The starting design was an 85-residue minibinder modelled against a Corynebacterium toxin of the RelE/ParE family, from a type II toxin-antitoxin system. It laid three strands, a loop and part of a helix against the target.

Target sequence: MAWEISFSPRAVKSFKKLDTGEQRRVSKFLREVGALEDPRLRGKALTANKSGLWRWRVGDYRIIADIVDARVVVVVVDVGHRSKVYD

Starting design: SSTFEIHEPFNDKELFLAIAIEGNDAYTAIFFDFEVSKEIEEMPKTFENELKEYLKNGGSEEGIIKLGEEFLKKYKKALEEEKSQ

In silico complex, binder last:
Amino acid sequence: MAWEISFSPRAVKSFKKLDTGEQRRVSKFLREVGALEDPRLRGKALTANKSGLWRWRVGDYRIIADIVDARVVVVVVDVGHRSKVYD
Amino acid sequence: SSTFEIHEPFNDKELFLAIAIEGNDAYTAIFFDFEVSKEIEEMPKTFENELKEYLKNGGSEEGIIKLGEEFLKKYKKALEEEKSQ
């Protein structure tokens, strides 16, 4: 089962700021996450009860997303360097 | 604000374009997992400027989606033309 990848306006703006090499790495990673039966398998919940956002790591960059099971979609809300995105 | 996601088949994968609209501002990103030429890298920037002009002149959501679909097909064609050399 494949998950759709969607983006918030903030995430689109953040993605554009990455250099081309980082854009390619993040894009590849998101495609791989979308192909998983459970996108959580490679990520970490930002809250202890796992009710909120999730984070994935791609080198020094972080991808923050909301996972919406009912729609089978991962909504990316931010992408950025670890020093500029909540760890 | 709103975001649109557009897909175009390419080989055994998909090209994926995200368009974010905030008022009359527009931001675009193409998601790819392969290297592209410098010329192709600049195509989304040119499209983004065209989209901003469209919005300035009274754009619609249906028009935004159609422009994005047309752009993604041009992008795909440019990729195919480079690989045929």

Binder T3 and E5, on strand 1, hydrogen-bonded to the backbone of target F7. Binder F16, A20, A29 and F31 covered a nonpolar patch formed by target I5, F7, P9, V12 and F15. Around it, binder E22, E48, E35 and D33 made salt bridges with target K13, K16, R24 and R31, respectively. None of these binders was made or assayed; all structures and outcomes are predictions.

Round 1 scored A18->P, and the predicted verdict was a loss. Binder A18, in strand 2, had only grazed target F7 and V12, and the variant had no reliable pose. Proline lacks a backbone NH and probably disturbed the strand.

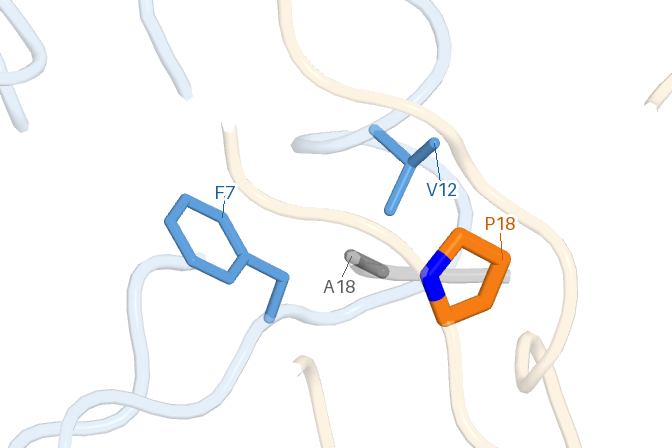
A18->P laid onto the earlier pose near target F7 and V12, with the old side chain gray, the new one orange and target residues blue. Each close-up shows one of several predicted models, with close polar atoms joined by dashes; the description keeps to bonds found in a majority of the models.

With A18->I in round 2, predicted binding weakened. The model could not place this variant with confidence either. Isoleucine suits strands, so the two results together suggest that the spot beside target F7 and V12 prefers a small residue with an ordinary backbone.

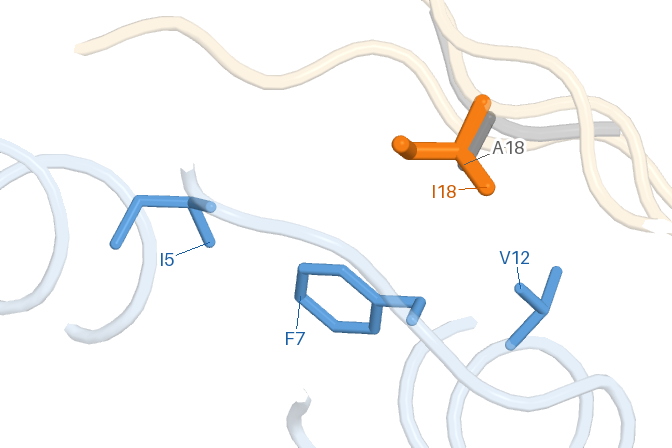
A18->I with target I5, F7 and V12.

Under S1->M/E5->I in round 3, the predicted interaction was about the same. Binder M1 rested on target P9, which serine had hardly reached. Binder I5 kept contact with target S6 but gave up glutamate's hydrogen bonds to S6 and the F7 backbone. Added packing may have offset the lost bonds. The starting design remained the running best.

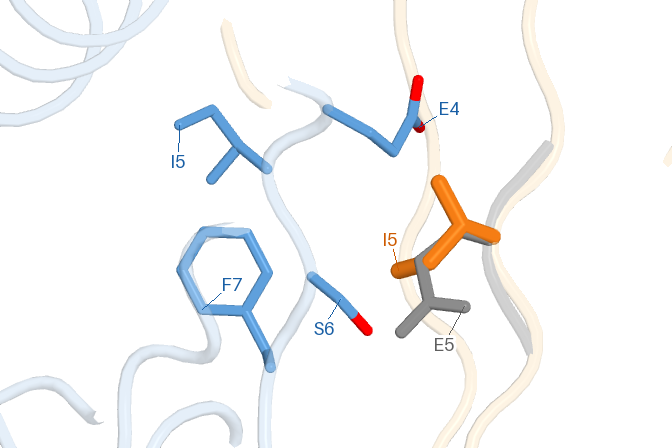
Binder E5->I with target E4, I5, S6 and F7.

For this binder, F16->M/T28->V in round 4 helped predicted binding and was carried forward. In strand 2, binder M16 touched target F7, where phenylalanine had also reached target I5. In strand 3, binder V28 skimmed target V12 and K16 as threonine had, while binder F31 lost contact with target S27. These contacts do not explain the gain, and neither mutation was tried alone.

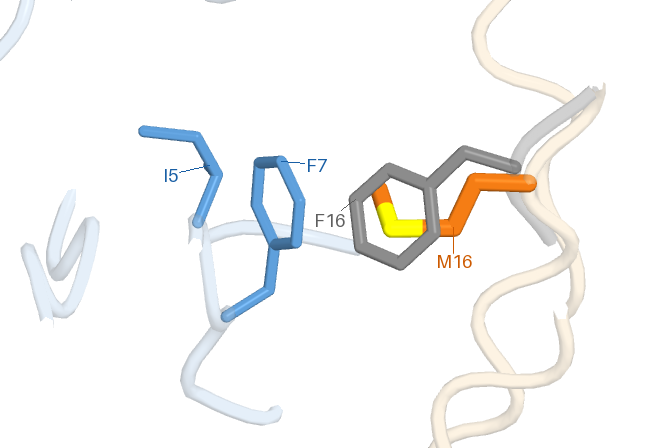
F16->M with target I5 and F7.

In round 5, the S1->N/E22->D/V28->L/E41->Q variant lost much of its predicted affinity and had no dependable pose. Binder E22 had paired with target K13, and binder E41 had hydrogen-bonded to target T20, whereas the other two positions made little contact. Shortening the acid at 22 is one plausible contributor.

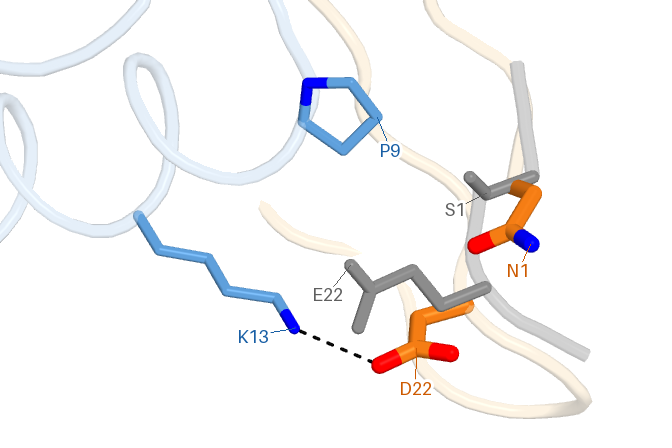
E22->D and S1->N with target P9 and K13.

Edited by A29->W/D33->E in round 6, the binder was predicted to bind less strongly. Binder W29 reached beyond target F15 to F7 and Q23, and binder E33 kept the salt bridge with target R31. Although other contacts also appeared, binder T3 lost its hydrogen bond to target F7, and binder E22 and F31 came off target P9 and F15, respectively. The bulky tryptophan may have shifted the sheet.

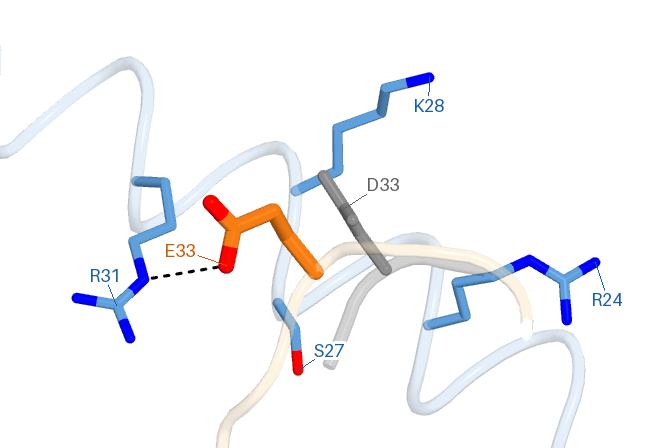
D33->E with target R24, S27, K28 and R31.

Round 7 scored A20->V/A29->V/F31->D/F34->I, and the computed verdict was a large loss. No trustworthy pose emerged. Binder F31 had covered target F7 and F15, where a charged aspartate would be costly to bury. The valines may also have crowded the places where alanines had met target P9, V12 and F15.

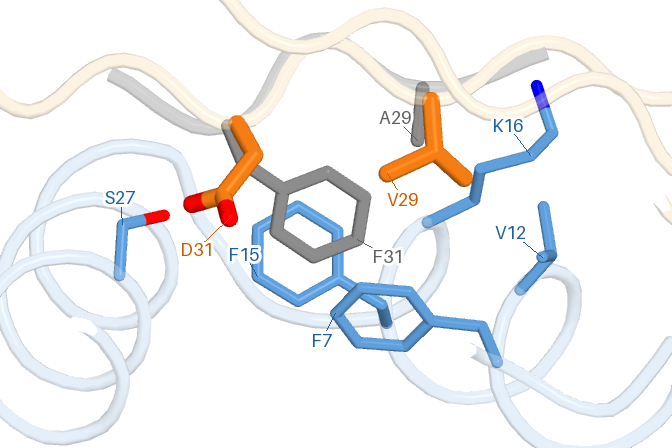
F31->D and A29->V laid onto the earlier pose, with target F7, V12, F15, K16 and S27.

With E22->D alone in round 8, modelled binding weakened. The binder's glutamate had lain across target P9 and formed a salt bridge with target K13, whereas aspartate left P9 and scarcely reached the lysine. The charge was unchanged, so this strand 2 position appears to need glutamate's extra methylene for reach.

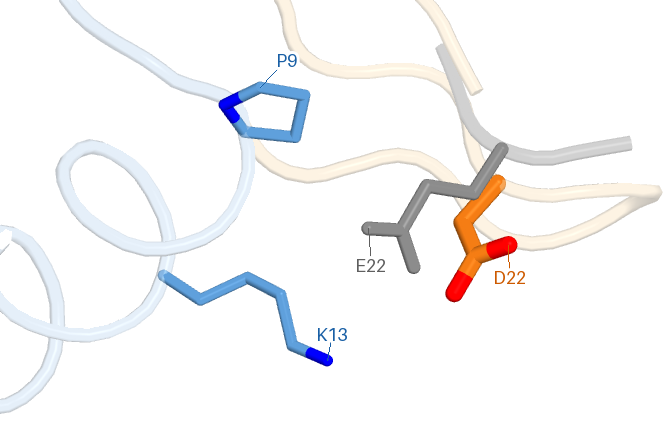
E22->D with target P9 and K13.

Under K13->W/M16->I/V28->G/F34->Y in round 9, the interaction was predicted to be disfavoured. Binder W13 removed a positive charge beside target R31, and binder G28 gained a backbone hydrogen bond to target K16. However, binder I16 only brushed target F7, binder E14 lost its backbone bond to target R31, and binder Y27 left target K16. Thinner packing at 16 or a flexible glycine in strand 3 may have outweighed the new contacts.

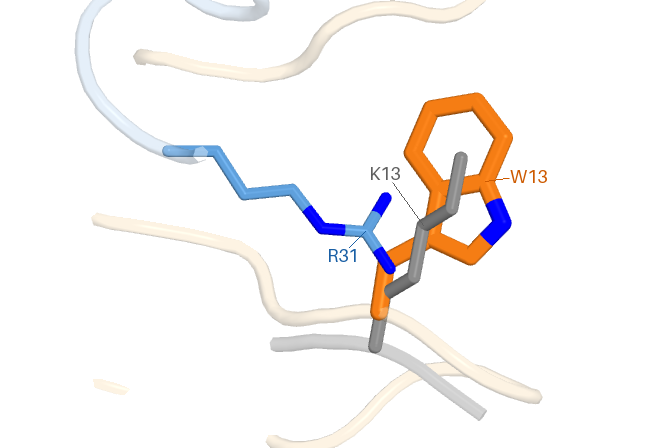
Binder K13->W with target R31.

In round 10, F34->E helped predicted binding and joined the running best. Both side chains at this loop position only grazed target R24, but an acid plausibly suits the basic surroundings of target R24, K28 and R31. Binder V28 gained a backbone hydrogen bond to target K16, and binder F31 and D33 reached target L30 and S27, respectively. The hydrogen bonds from binder E14 to target R31 and binder E41 to target T20 were lost.

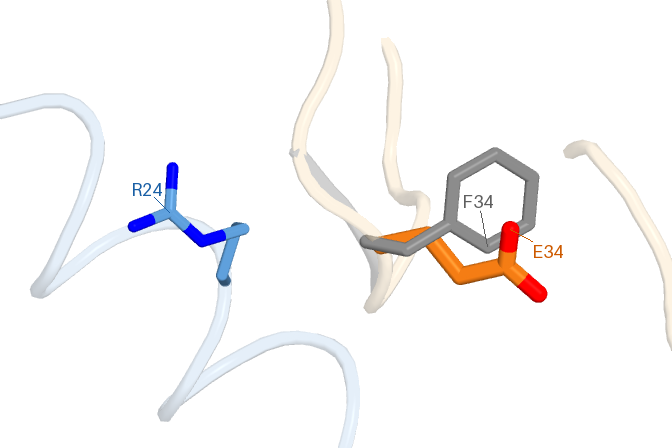
F34->E with target R24.

The T3->K/A20->S/E22->N/D33->A variant of round 11 lost predicted affinity sharply and could not be placed reliably. It removed the acids that paired with target K13 and R31, put a hydroxyl against target P9 and V12, and replaced the threonine bonded to target F7. Any of these could have contributed.

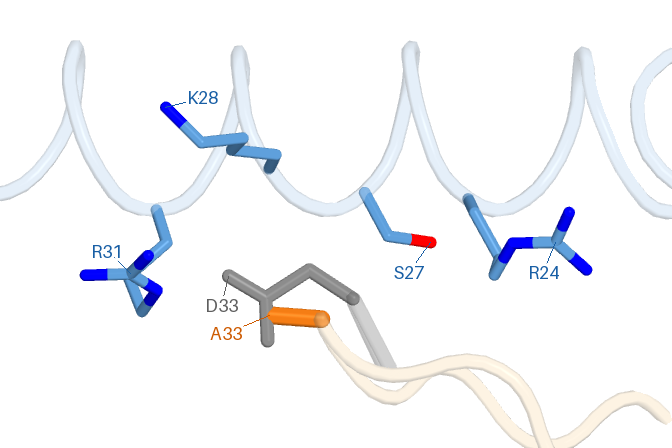
D33->A laid onto the earlier pose, with target R24, S27, K28 and R31.

Edited by T3->L in round 12, the binder was expected to bind far less strongly. Leucine lay against target F7 and P9 but could not make threonine's hydrogen bond to the F7 backbone. Binder E22 also left target P9, binder F31 left target L30, and binder V28 lost its bond to target K16. The threonine probably helps align the sheet in a way that nonpolar contact cannot replace.

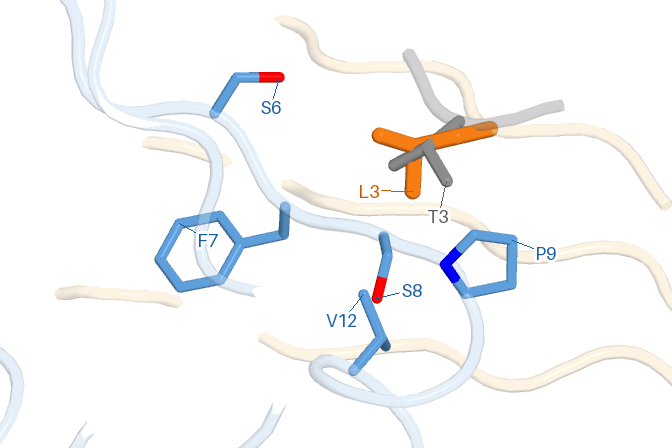
T3->L with target S6, F7, S8, P9 and V12.

Round 13 scored E5->I/K13->N/E41->K/K52->E. The predicted verdict was a gain, and all four mutations were kept. Binder N13 hydrogen-bonded to target R31, where lysine had set like charges close together. Binder I5 traded hydrogen bonds for packing along target S6 and F7, and binder M16 reached target I5. In the helix, binder K41 drew back from target T20, and position 52 made no lasting contact. Relief of the repulsion is an appealing explanation, but no variant isolated it.

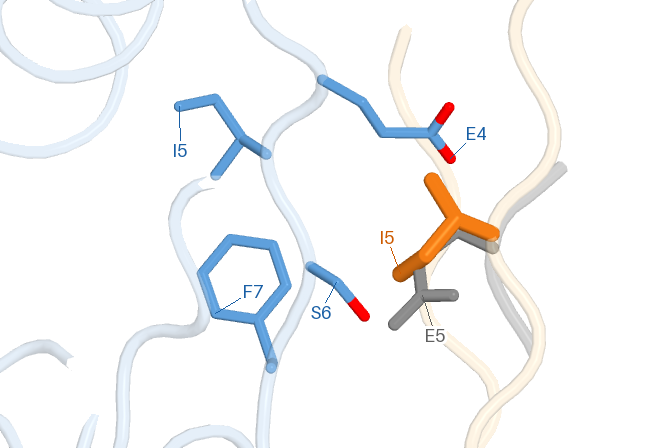
Binder E5->I beside target E4, I5, S6 and F7.

With F32->P/K41->E in round 14, predicted binding weakened greatly, leaving no credible pose. Binder F32 had made a backbone hydrogen bond to target S27, which proline could disrupt by removing the NH or bending the loop. Position 41 merely returned to its earlier glutamate, making proline the likelier cause.

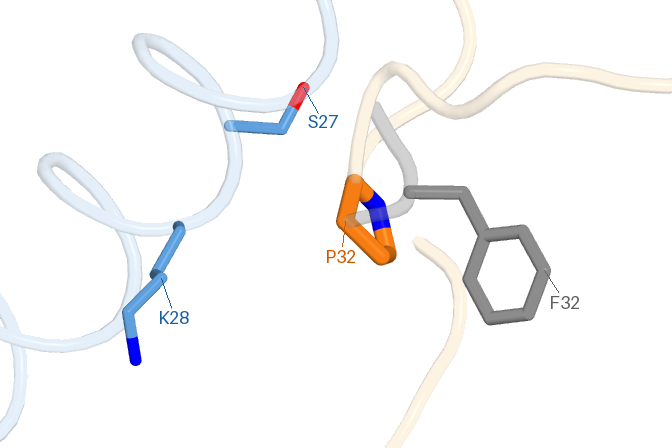
F32->P laid onto the earlier pose, with target S27 and K28.

Under I5->R/V28->D in round 15, the modelled interaction was strongly disfavoured and the pose was uncertain. Arginine put a long, charged chain where binder I5 had lain along target S6 and F7. Aspartate is a poor strand former and may have unsettled the backbone that bonded to target K16.

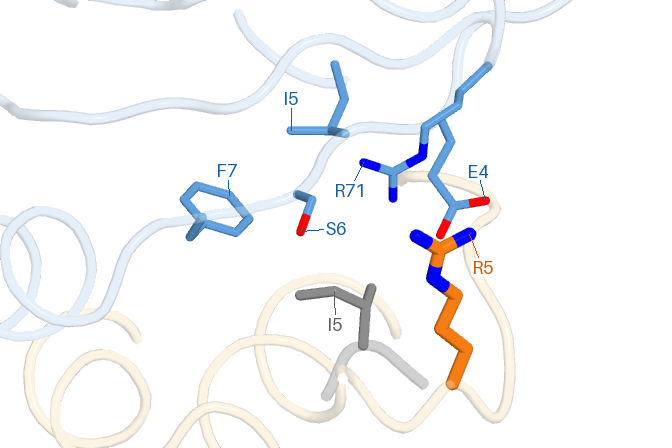
Binder I5->R laid onto the earlier pose, with target E4, I5, S6, F7 and R71.

In round 16, I5->Y/V28->Y/F31->T/K41->F severely hindered predicted binding. With no reliable pose, only the old contacts offer a clue. Threonine is probably too small to span target F7, F15 and L30 as binder F31 had, and the new aromatic rings may have caused crowding.

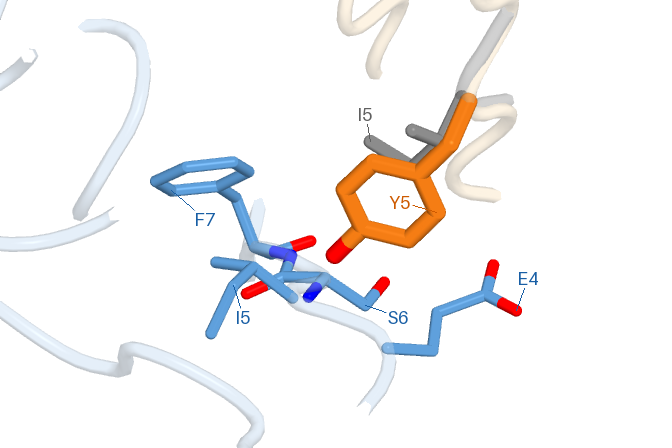
Binder I5->Y with target E4, I5, S6 and F7.

The E22->D/V28->L variant of round 17 lost a great deal of predicted affinity and had no convincing pose. E22->D had already cost the salt bridge to target K13 in round 8. The steeper fall here suggests that leucine added a penalty near target K16, although the running best had also changed in between.

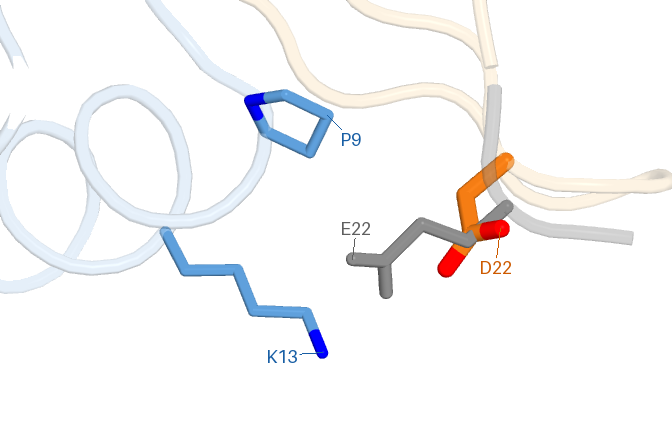
E22->D beside target P9 and K13.

Edited by I5->E/N13->Y/E22->K/F31->Q in round 18, the binder was predicted to bind much less strongly. Its placement was unresolved. In the earlier pose, binder K22 would face the like charge of target K13, and binder Q31 would put a polar amide against target F7, F15 and L30. The asparagine bonded to target R31 was also gone.

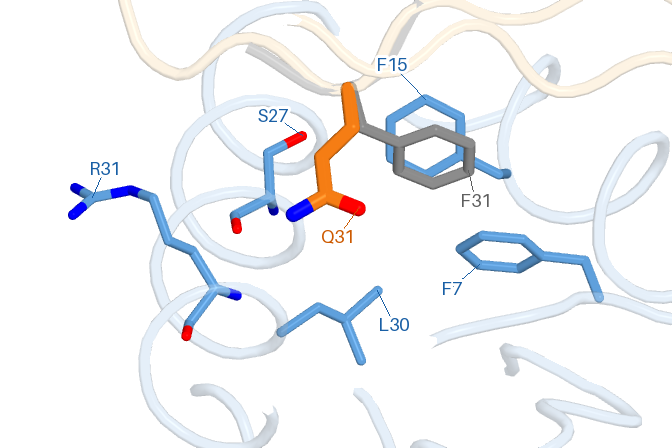
F31->Q laid onto the earlier pose, with target F7, F15, S27, L30 and R31.

The best design overall was that of round 13, which ranked far above the start and had a confidently predicted interface. It carried E5->I/K13->N/F16->M/T28->V/F34->E/E41->K/K52->E.

Final design: SSTFIIHEPFNDNELMLAIAIEGNDAYVAIFFDEEVSKEIKEMPKTFENELEEYLKNGGSEEGIIKLGEEFLKKYKKALEEEKSQ

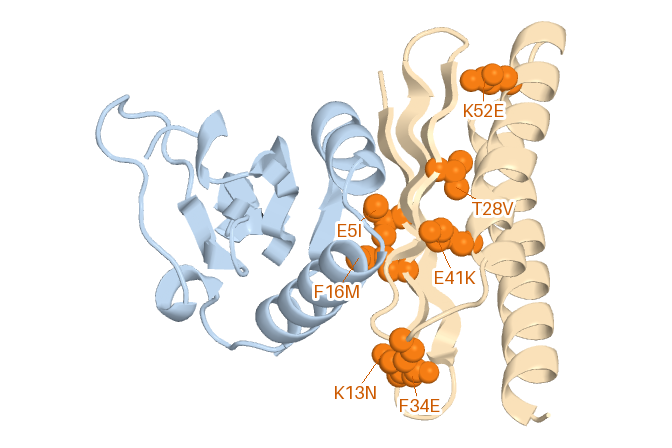
The final complex, with the target pale blue, the binder pale orange and side chains that differ from the start as orange spheres.

Against this target, the predictions favour a sheet that covers the nonpolar patch and is held in line by hydrogen bonds. In the binder, that means threonine at 3 for the target F7 backbone, and undisturbed backbone at 28 and 32 for target K16 and S27. The best design packed with isoleucine at 5, methionine at 16 and phenylalanine at 31, and had valine at 28 and small alanines at 18, 20 and 29. Among these, only positions 3 and 18 were varied alone.

Around the patch, the predictions favour acidic or neutral polar partners for the target's basic residues: glutamate at binder 22 to reach target K13, glutamate at 34 near target R24, and aspartate at 33 with asparagine at 13 for target R31. Binder E48 paired with target K16 but was never varied. The predictions disfavour leucine at binder 3, proline or isoleucine at 18, and a shorter acid at 22. On the weaker evidence of combined mutations, they also disfavour polar residues at 31, bulk at 29 and proline at 32.